Client: The target is thiol reductase thioredoxin from Pseudomonadota.

Target sequence: MSYTNQYTPETLSRDELDQTAGPMVIEFGTNWCGFCQGAQADIRAAMDKHPDVRHVKVEDGKGRRLGRTFGVKLWPTLIFLRNGEEMARLVRPESSNNIEGALRKIQ

Starting minibinder: DLEIFRNFRRIMKSDDPNPLFGEAARQMRRLGMRRDLRRFFVVAGAYMHSDDERLVRELERLGARLLAALERDERQ

Co-folded model of the target and the binder:
């Protein structure tokens, strides 16, 4: 499942993510954030073309630890992981092409 | 109900301010408060990554503006 509508509270720890095989994109943000809402079309367009990449949308902010372990400070932030290793990140991505470029680094 | 906005500071400093911020954004959008909404996204986002009291004060100011607008809307 490559695309979802909702940021939800984290269900994985940083250690669990570091142990996860394969390509994964973790998207940090909130459902109320206008910057996040504005980026969804580009994120969806890119992720729909890569159904083999796991895409997890994680709520970030007060009381949320996972985003802090990645040093997230702006939303949305996309972290591109391959076998648990961060290969790229995008902060407030500008286009679906921008996102696809990062996806090539983890596939 | 307006009560969450009358308790804005207390709720924003709670364990999970997301419901408050979500409802604030929804109401600002519904009421056409576009300048306040744009400012809200910047300040609330920064607040979620900082302990800066100036951000707290600015959010309280935005909350007060929203509450006043909601009270006017309710009277109509």
């Amino acid at each position: 499942m490559s695309y979802t509508n909702q940021y939800t509270p984290e269900t994985l720890s940083r250690d669990e993510l570091d142990q996860t095989a394969g390509p994964m994109v973790i998207e940090f943000g909130t459902n109320w954030c206008g910057f996040c809402q504005g980026a969804q079309a580009d994120i969806r367009a890119a992720m729909d073309k890569h159904p083999d990449v796991r895409h997890v949308k994680v709520e970030d902010g007060k009381g949320r630890r996972l985003g802090r372990t990645f040093g997230v400070k702006l939303w949305p932030t996309l972290i591109f992981l391959r076998n648990g290793e961060e290969m790229a990140r995008l902060v407030r991505p500008e286009s679906s092409n921008n996102i696809e470029g990062a996806l090539r680094k983890i596939q | 109900d307006l009560e969450i906005f009358r308790n804005f500071r207390r709720i924003m400093k709670s364990d999970d301010p997301n419901p408050l911020f979500g409802e604030a954004a929804r109401q600002m959008r519904r009421l056409g408060m576009r300048r306040d909404l744009r400012r809200f996204f910047v300040v609330a986002g920064a607040y979620m990554h900082s302990d800066d009291e100036r951000l707290v004060r600015e959010l309280e100011r935005l909350g007060a503006r929203l509450l006043a607008a909601l009270e006017r809307d309710e009277r109509q």

Consultant: Every structure and every verdict on binding here is computed rather than measured.

Client: The binder's Phe41 rests against target Trp32, Cys33 and Gly34, and its Ser50 backbone hydrogen-bonds to target Lys62. Would you expect F41H with S50E to help engagement?

Consultant: No, they are predicted to hinder it. His41 keeps those neighbors and hydrogen-bonds to Trp32's backbone, but Glu50 only grazes Lys62. The smaller, more polar ring or the lost Lys62 bond could be responsible.

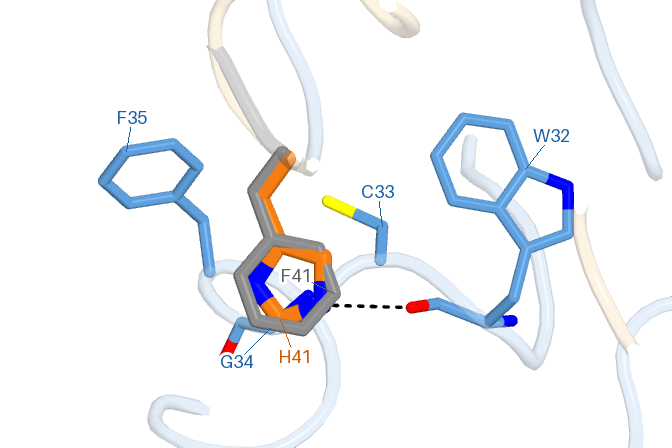
F41H beside target Trp32 to Phe35, with the old side chain gray, the new one orange and target residues blue. Throughout, dashed lines are the polar contacts of just the one model drawn; the text follows the consensus of the predictions, so the two can differ.

Client: Binder Pro17 touches target Lys62, Arg29 hydrogen-bonds to target Gln37, and Ala44 meets target Trp32. Claim: P17Y, R29S and A44V make a better binder. Agree or disagree?

Consultant: Disagree; predicted binding is far worse, with no reliable placement on the target. Larger side chains may crowd positions 17 and 44, and serine is probably too short to reach Gln37.

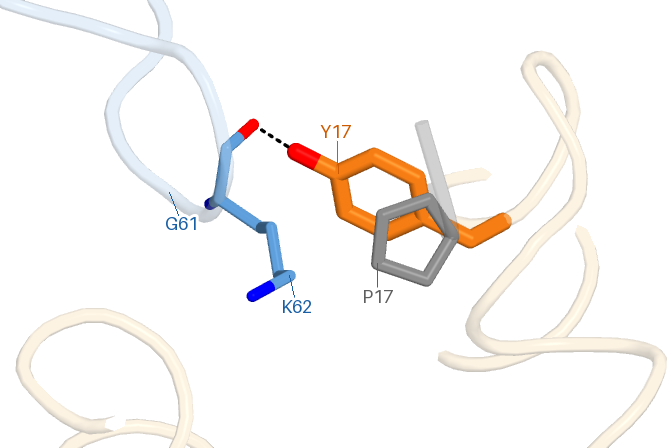
P17Y near target Gly61 and Lys62.

Client: Binder Asn18 hydrogen-bonds to target Trp32, and Ser50 to target Lys62. Does the N18Y, S50Q variant weaken or strengthen association?

Consultant: It greatly weakens predicted association, leaving the bound arrangement uncertain. Tyrosine may be too bulky at 18, though S50Q could also contribute.

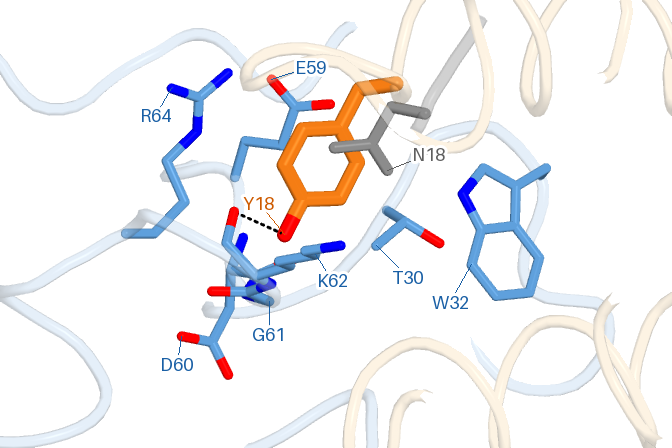
N18Y among target Thr30, Trp32, Glu59 and Lys62.

Client: Would N18W with F41Y help? Both original binder residues contact target Trp32.

Consultant: No, they should hinder engagement severely, and no dependable complex emerges. Bulk at 18 is again a possible cause, but this pairing cannot judge either mutation alone.

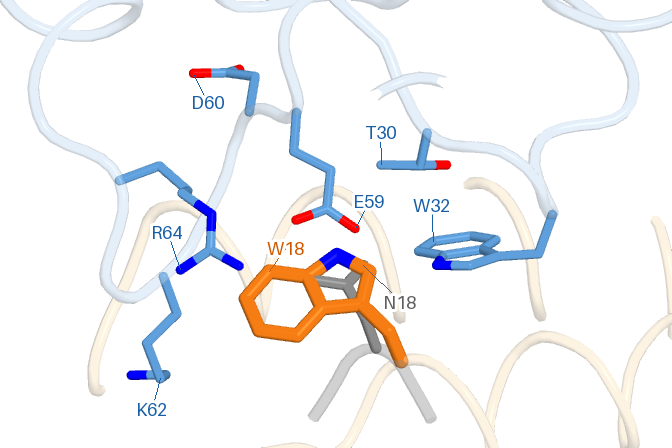
N18W among target Thr30, Trp32, Glu59 and Lys62.

Client: Binder Asn18 bonds to target Trp32, while Pro19 and Asp73 have no consistent partners there. Claim: N18H, P19A and D73R improve binding. Agree?

Consultant: Agree, predicted binding improves, and this becomes the working design. His18 lies against target Glu59 and hydrogen-bonds to target Lys62's backbone, although binder Tyr47 and His49 lose hydrogen bonds to target Lys62 and Trp75, respectively. A compact polar ring may suit this polar loop, but the other mutations might help by stabilizing the binder's helices.

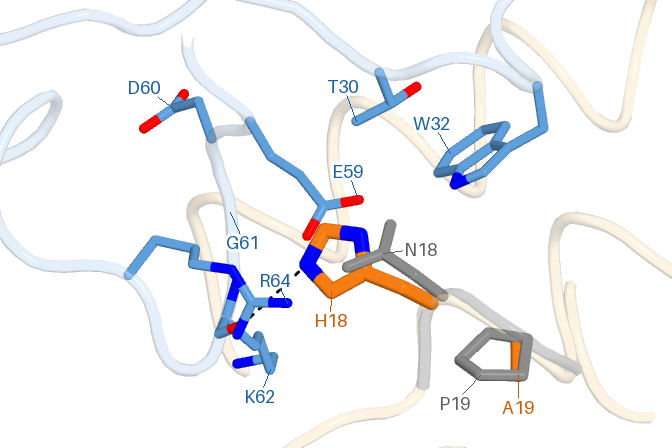
N18H and P19A with target Trp32, Glu59 and Lys62.

Client: Binder Pro17 leans on target Lys62, and Phe41 covers target Trp32 to Gly34. Do P17I and F41A weaken or strengthen association?

Consultant: They weaken it sharply in the prediction. Ile17 hardly reaches Lys62, Ala41 only brushes Trp32, and binder Asp16, Phe40 and Val42 lose contacts too. New hydrogen bonds from binder His18 and Tyr47 apparently cannot make up for these losses.

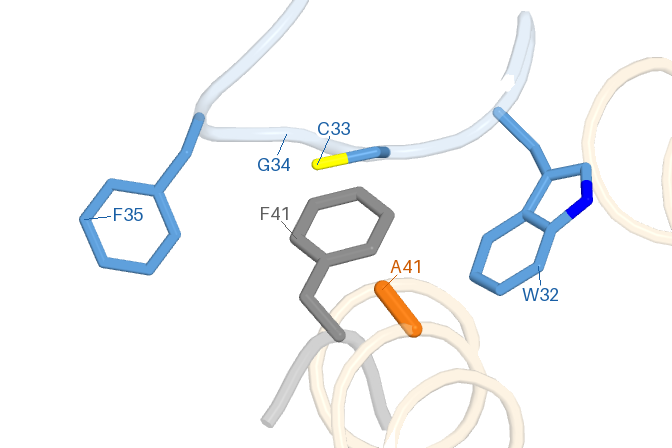
F41A beside target Trp32 to Phe35.

Client: Binder Phe21, Phe40 and Phe41 all press on target Trp32. Would you expect F21Y, F40L and F41D to help?

Consultant: No, expected engagement is much poorer, with no convincing binding geometry. Disturbing this aromatic cluster and putting a charge against a largely nonpolar surface is probably costly.

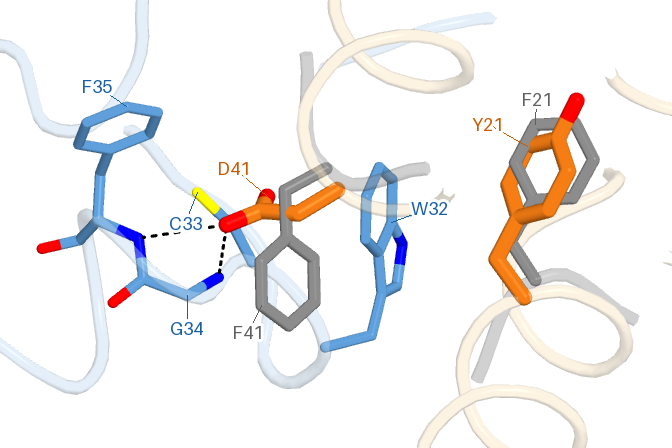
F41D and F21Y with target Trp32 to Phe35.

Client: Binder Asp16 forms a salt bridge with target Arg64, Arg29 bonds to target Gln37, and Phe40 meets target Trp32. Claim: D16Y, R29M and F40H beat the working design. Agree?

Consultant: Disagree; modelled binding is far worse. Tyr16 hydrogen-bonds to target Glu59 and binder His49 regains its bond to target Trp75, but Met29 and His40 make no lasting contact, and binder Met48 leaves Trp32. The lost charge pairing and packing likely outweigh the gains.

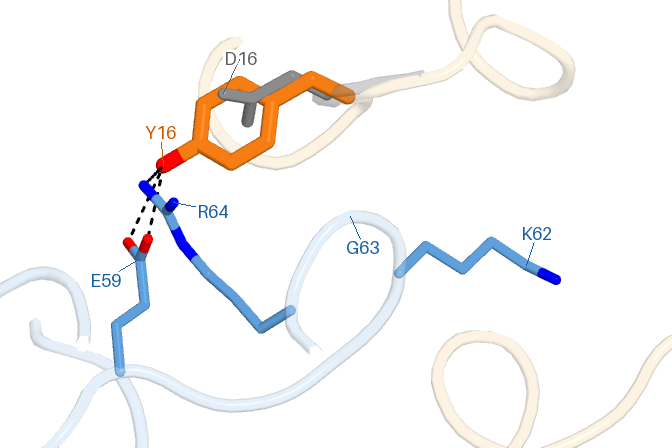
D16Y near target Glu59, Lys62 and Arg64.

Client: Binder Ala25 skims target Trp32, Phe41 covers it, and Asp51 forms a salt bridge with target Lys62. Do A25Y, F41W and D51W weaken or strengthen association?

Consultant: They greatly weaken computed association, and the binder's position is unresolved. The larger rings may not fit, and tryptophan cannot replace Asp51's charge.

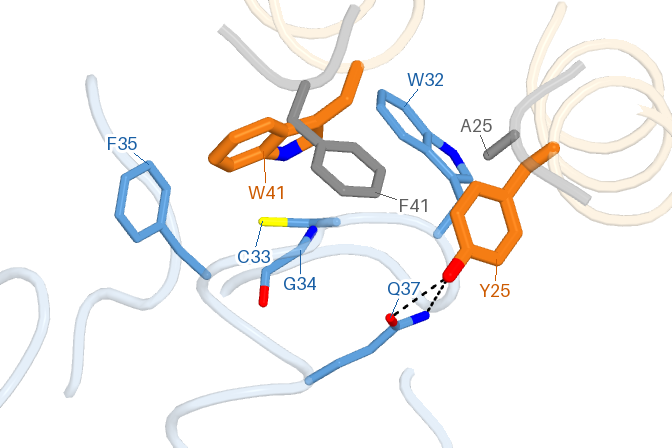
F41W and A25Y with target Trp32 to Phe35 and Gln37.

Client: Binder Phe40 touches target Trp32. Binder His49 hydrogen-bonds to target Asp60 and the backbones of target Val72 and Lys73, nestling against Lys73 and Trp75. Would F40P with H49F help?

Consultant: No, they should hinder engagement badly, and no trustworthy placement results. Proline probably disrupts the binder's third helix, while phenylalanine's ring cannot supply histidine's hydrogen bonds.

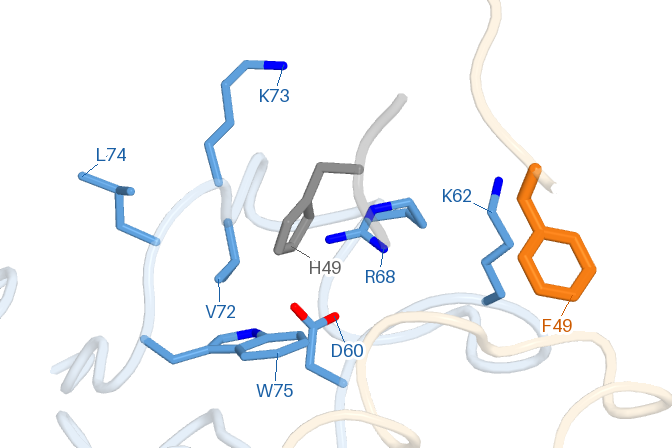
H49F, laid onto the earlier design's pose, near target Asp60, Val72, Lys73 and Trp75.

Client: Binder Pro17 and His18 contact target Lys62, and Phe41 covers target Trp32 to Gly34. Claim: P17A, H18N and F41A improve binding. Agree?

Consultant: Disagree; predicted binding is far worse, without a settled arrangement. Both variants containing F41A fare very poorly, suggesting that the ring matters, though neither isolates it.

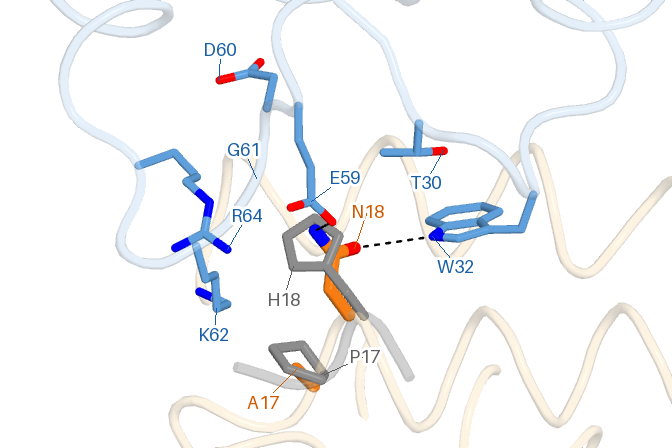
H18N and P17A with target Trp32, Glu59 and Lys62.

Client: Binder Arg29 bonds to target Gln37, Phe41 covers target Trp32 to Gly34, and Val42 touches target Phe35. Do R29H, F41I and V42M weaken or strengthen association?

Consultant: They weaken it greatly in the model. His29 and Met42 lack stable contacts, Ile41 merely skims its patch, and binder Phe40 and His49 each lose an interaction. Hydrophobicity alone seems insufficient here; shape probably matters too.

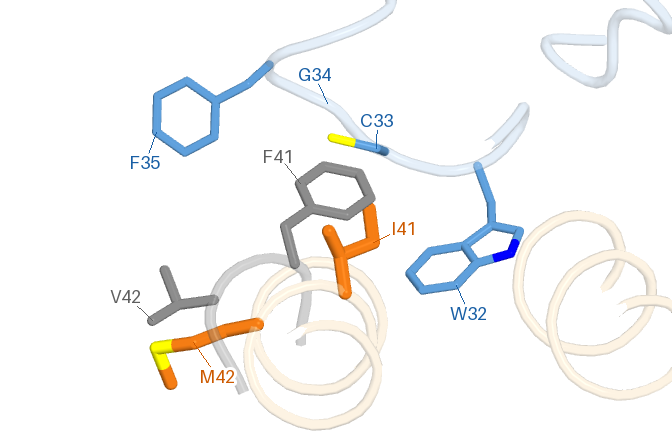
F41I and V42M beside target Trp32 to Phe35.

Client: Binder Ala25 grazes target Trp32, and Asp51 pairs with target Lys62. Would you expect A25F with D51N to help?

Consultant: No, predicted engagement falls steeply, with no reliable complex. As in the variant containing A25Y and D51W, crowding at 25 or losing the charge at 51 could explain it.

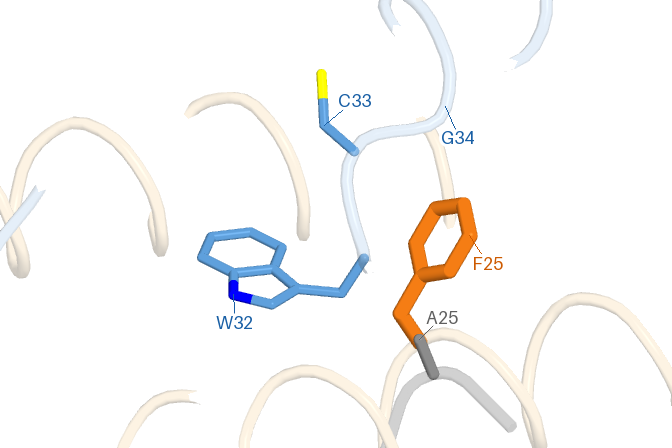
A25F near target Trp32, Cys33 and Gly34.

Client: Binder Asp15 brushes target Lys62 and Gly63, and Ala44 sits against target Trp32. Claim: D15E with A44T binds better. Agree?

Consultant: Disagree; computed binding is far worse. Glu15 remains peripheral and Thr44 still meets Trp32, but binder Phe40 and Met48 lose that ring. A branched side chain at 44 may wedge them away, which would also fit the variant containing A44V.

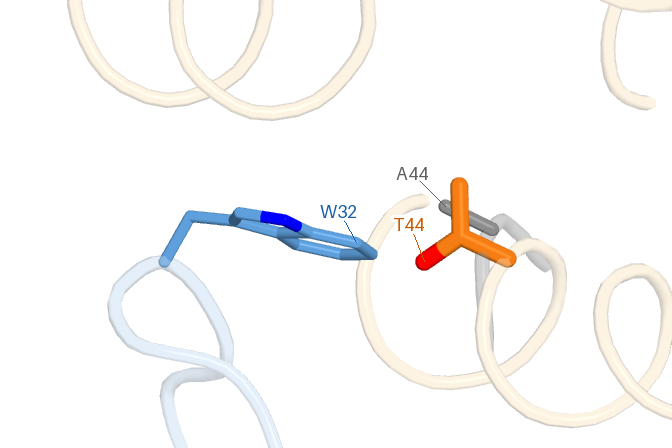
A44T beside target Trp32.

Client: Binder Asp15 skirts target Lys62 and Gly63, while Phe41 and Val42 span target Trp32 to Phe35. Do D15K, F41Y and V42I weaken or strengthen association?

Consultant: They strengthen predicted association and join the working design. Lys15 stays peripheral, Tyr41 rests on target Cys33 and Gly34 but no longer Trp32, and Ile42 meets Phe35. These contacts don't clearly explain the gain, though isoleucine may fill the space better. Since Tyr41 is tolerated here, N18W looks the likelier problem in their earlier pairing.

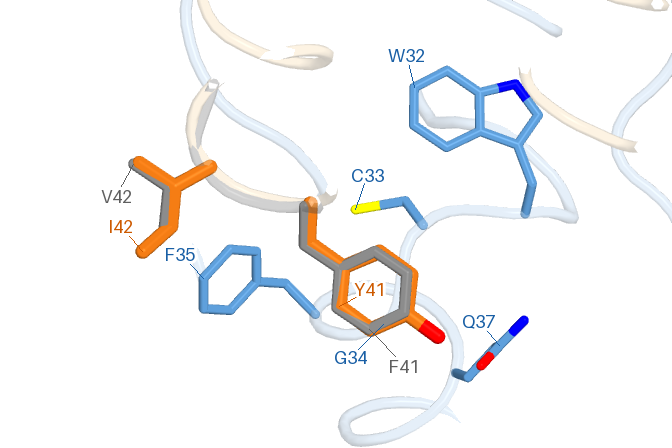
F41Y and V42I with target Trp32 to Phe35 and Gln37.

Client: Binder Ile4 and Arg38 have no persistent target contacts. Would I4M with R38M help engagement?

Consultant: Yes, they are predicted to help, and both are kept. Met38 settles against target Phe35 and Met4 stays off the interface, while binder His18 loses its bond to target Lys62's backbone. Flexible, nonpolar methionine plausibly suits Phe35's ring, though I4M could contribute indirectly.

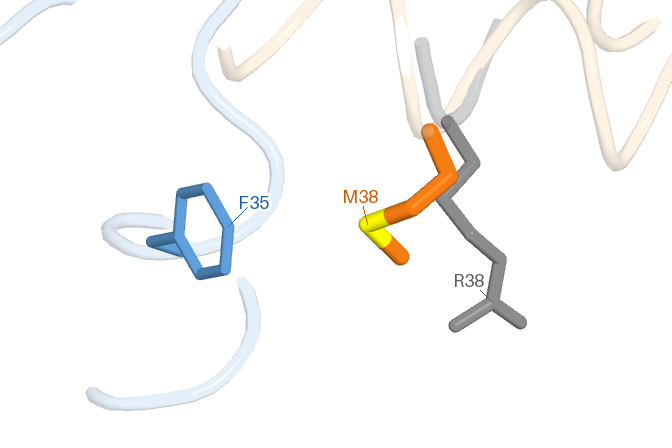
R38M beside target Phe35.

Client: Which design is best overall?

Consultant: The one carrying I4M, D15K, N18H, P19A, R38M, F41Y, V42I and D73R. Its predicted binding is far better than the starting design's, and its interface is modelled with confidence.

Final sequence: DLEMFRNFRRIMKSKDPHALFGEAARQMRRLGMRRDLMRFYIVAGAYMHSDDERLVRELERLGARLLAALERRERQ

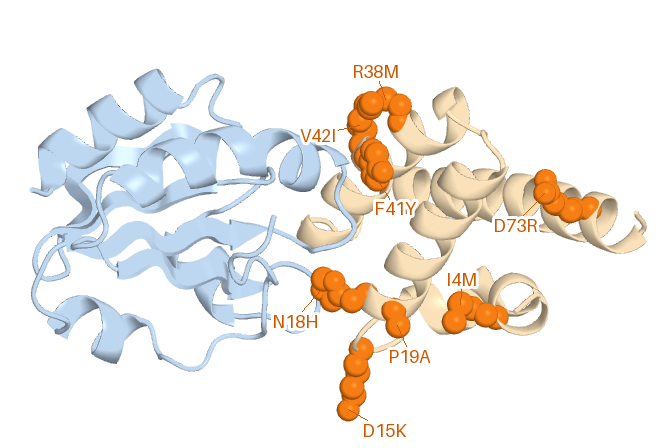
The whole final complex, with the target pale blue, the binder pale orange and side chains that differ from the start as orange spheres.

Client: What does this target want from a binder?

Consultant: The predictions favor nonpolar cover for its aromatic rings. Binder Phe21, Phe40, small Ala44 and Met48 surround target Trp32, while binder Met38, Tyr41 and Ile42 meet target Phe35, with a six-membered ring preferred at 41.

They also favor matched polar partners: binder His18 beside target Thr30, Trp32 and Glu59, and binder His49 bonding to target Asp60 and the Val72 and Lys73 backbones. Binder Asp16 and Asp51 pair with target Arg64 and Lys62, and binder Arg29 reaches target Gln37. Binder Pro17, Tyr47, Met48 and the Ser50 backbone further cradle Lys62.

Because mutations come in groups, individual preferences remain inferences. Still, the predictions argue against large rings at binder positions 18 and 25, branching at 44, small or aliphatic residues at 41, proline within the third helix, and giving up the salt bridges.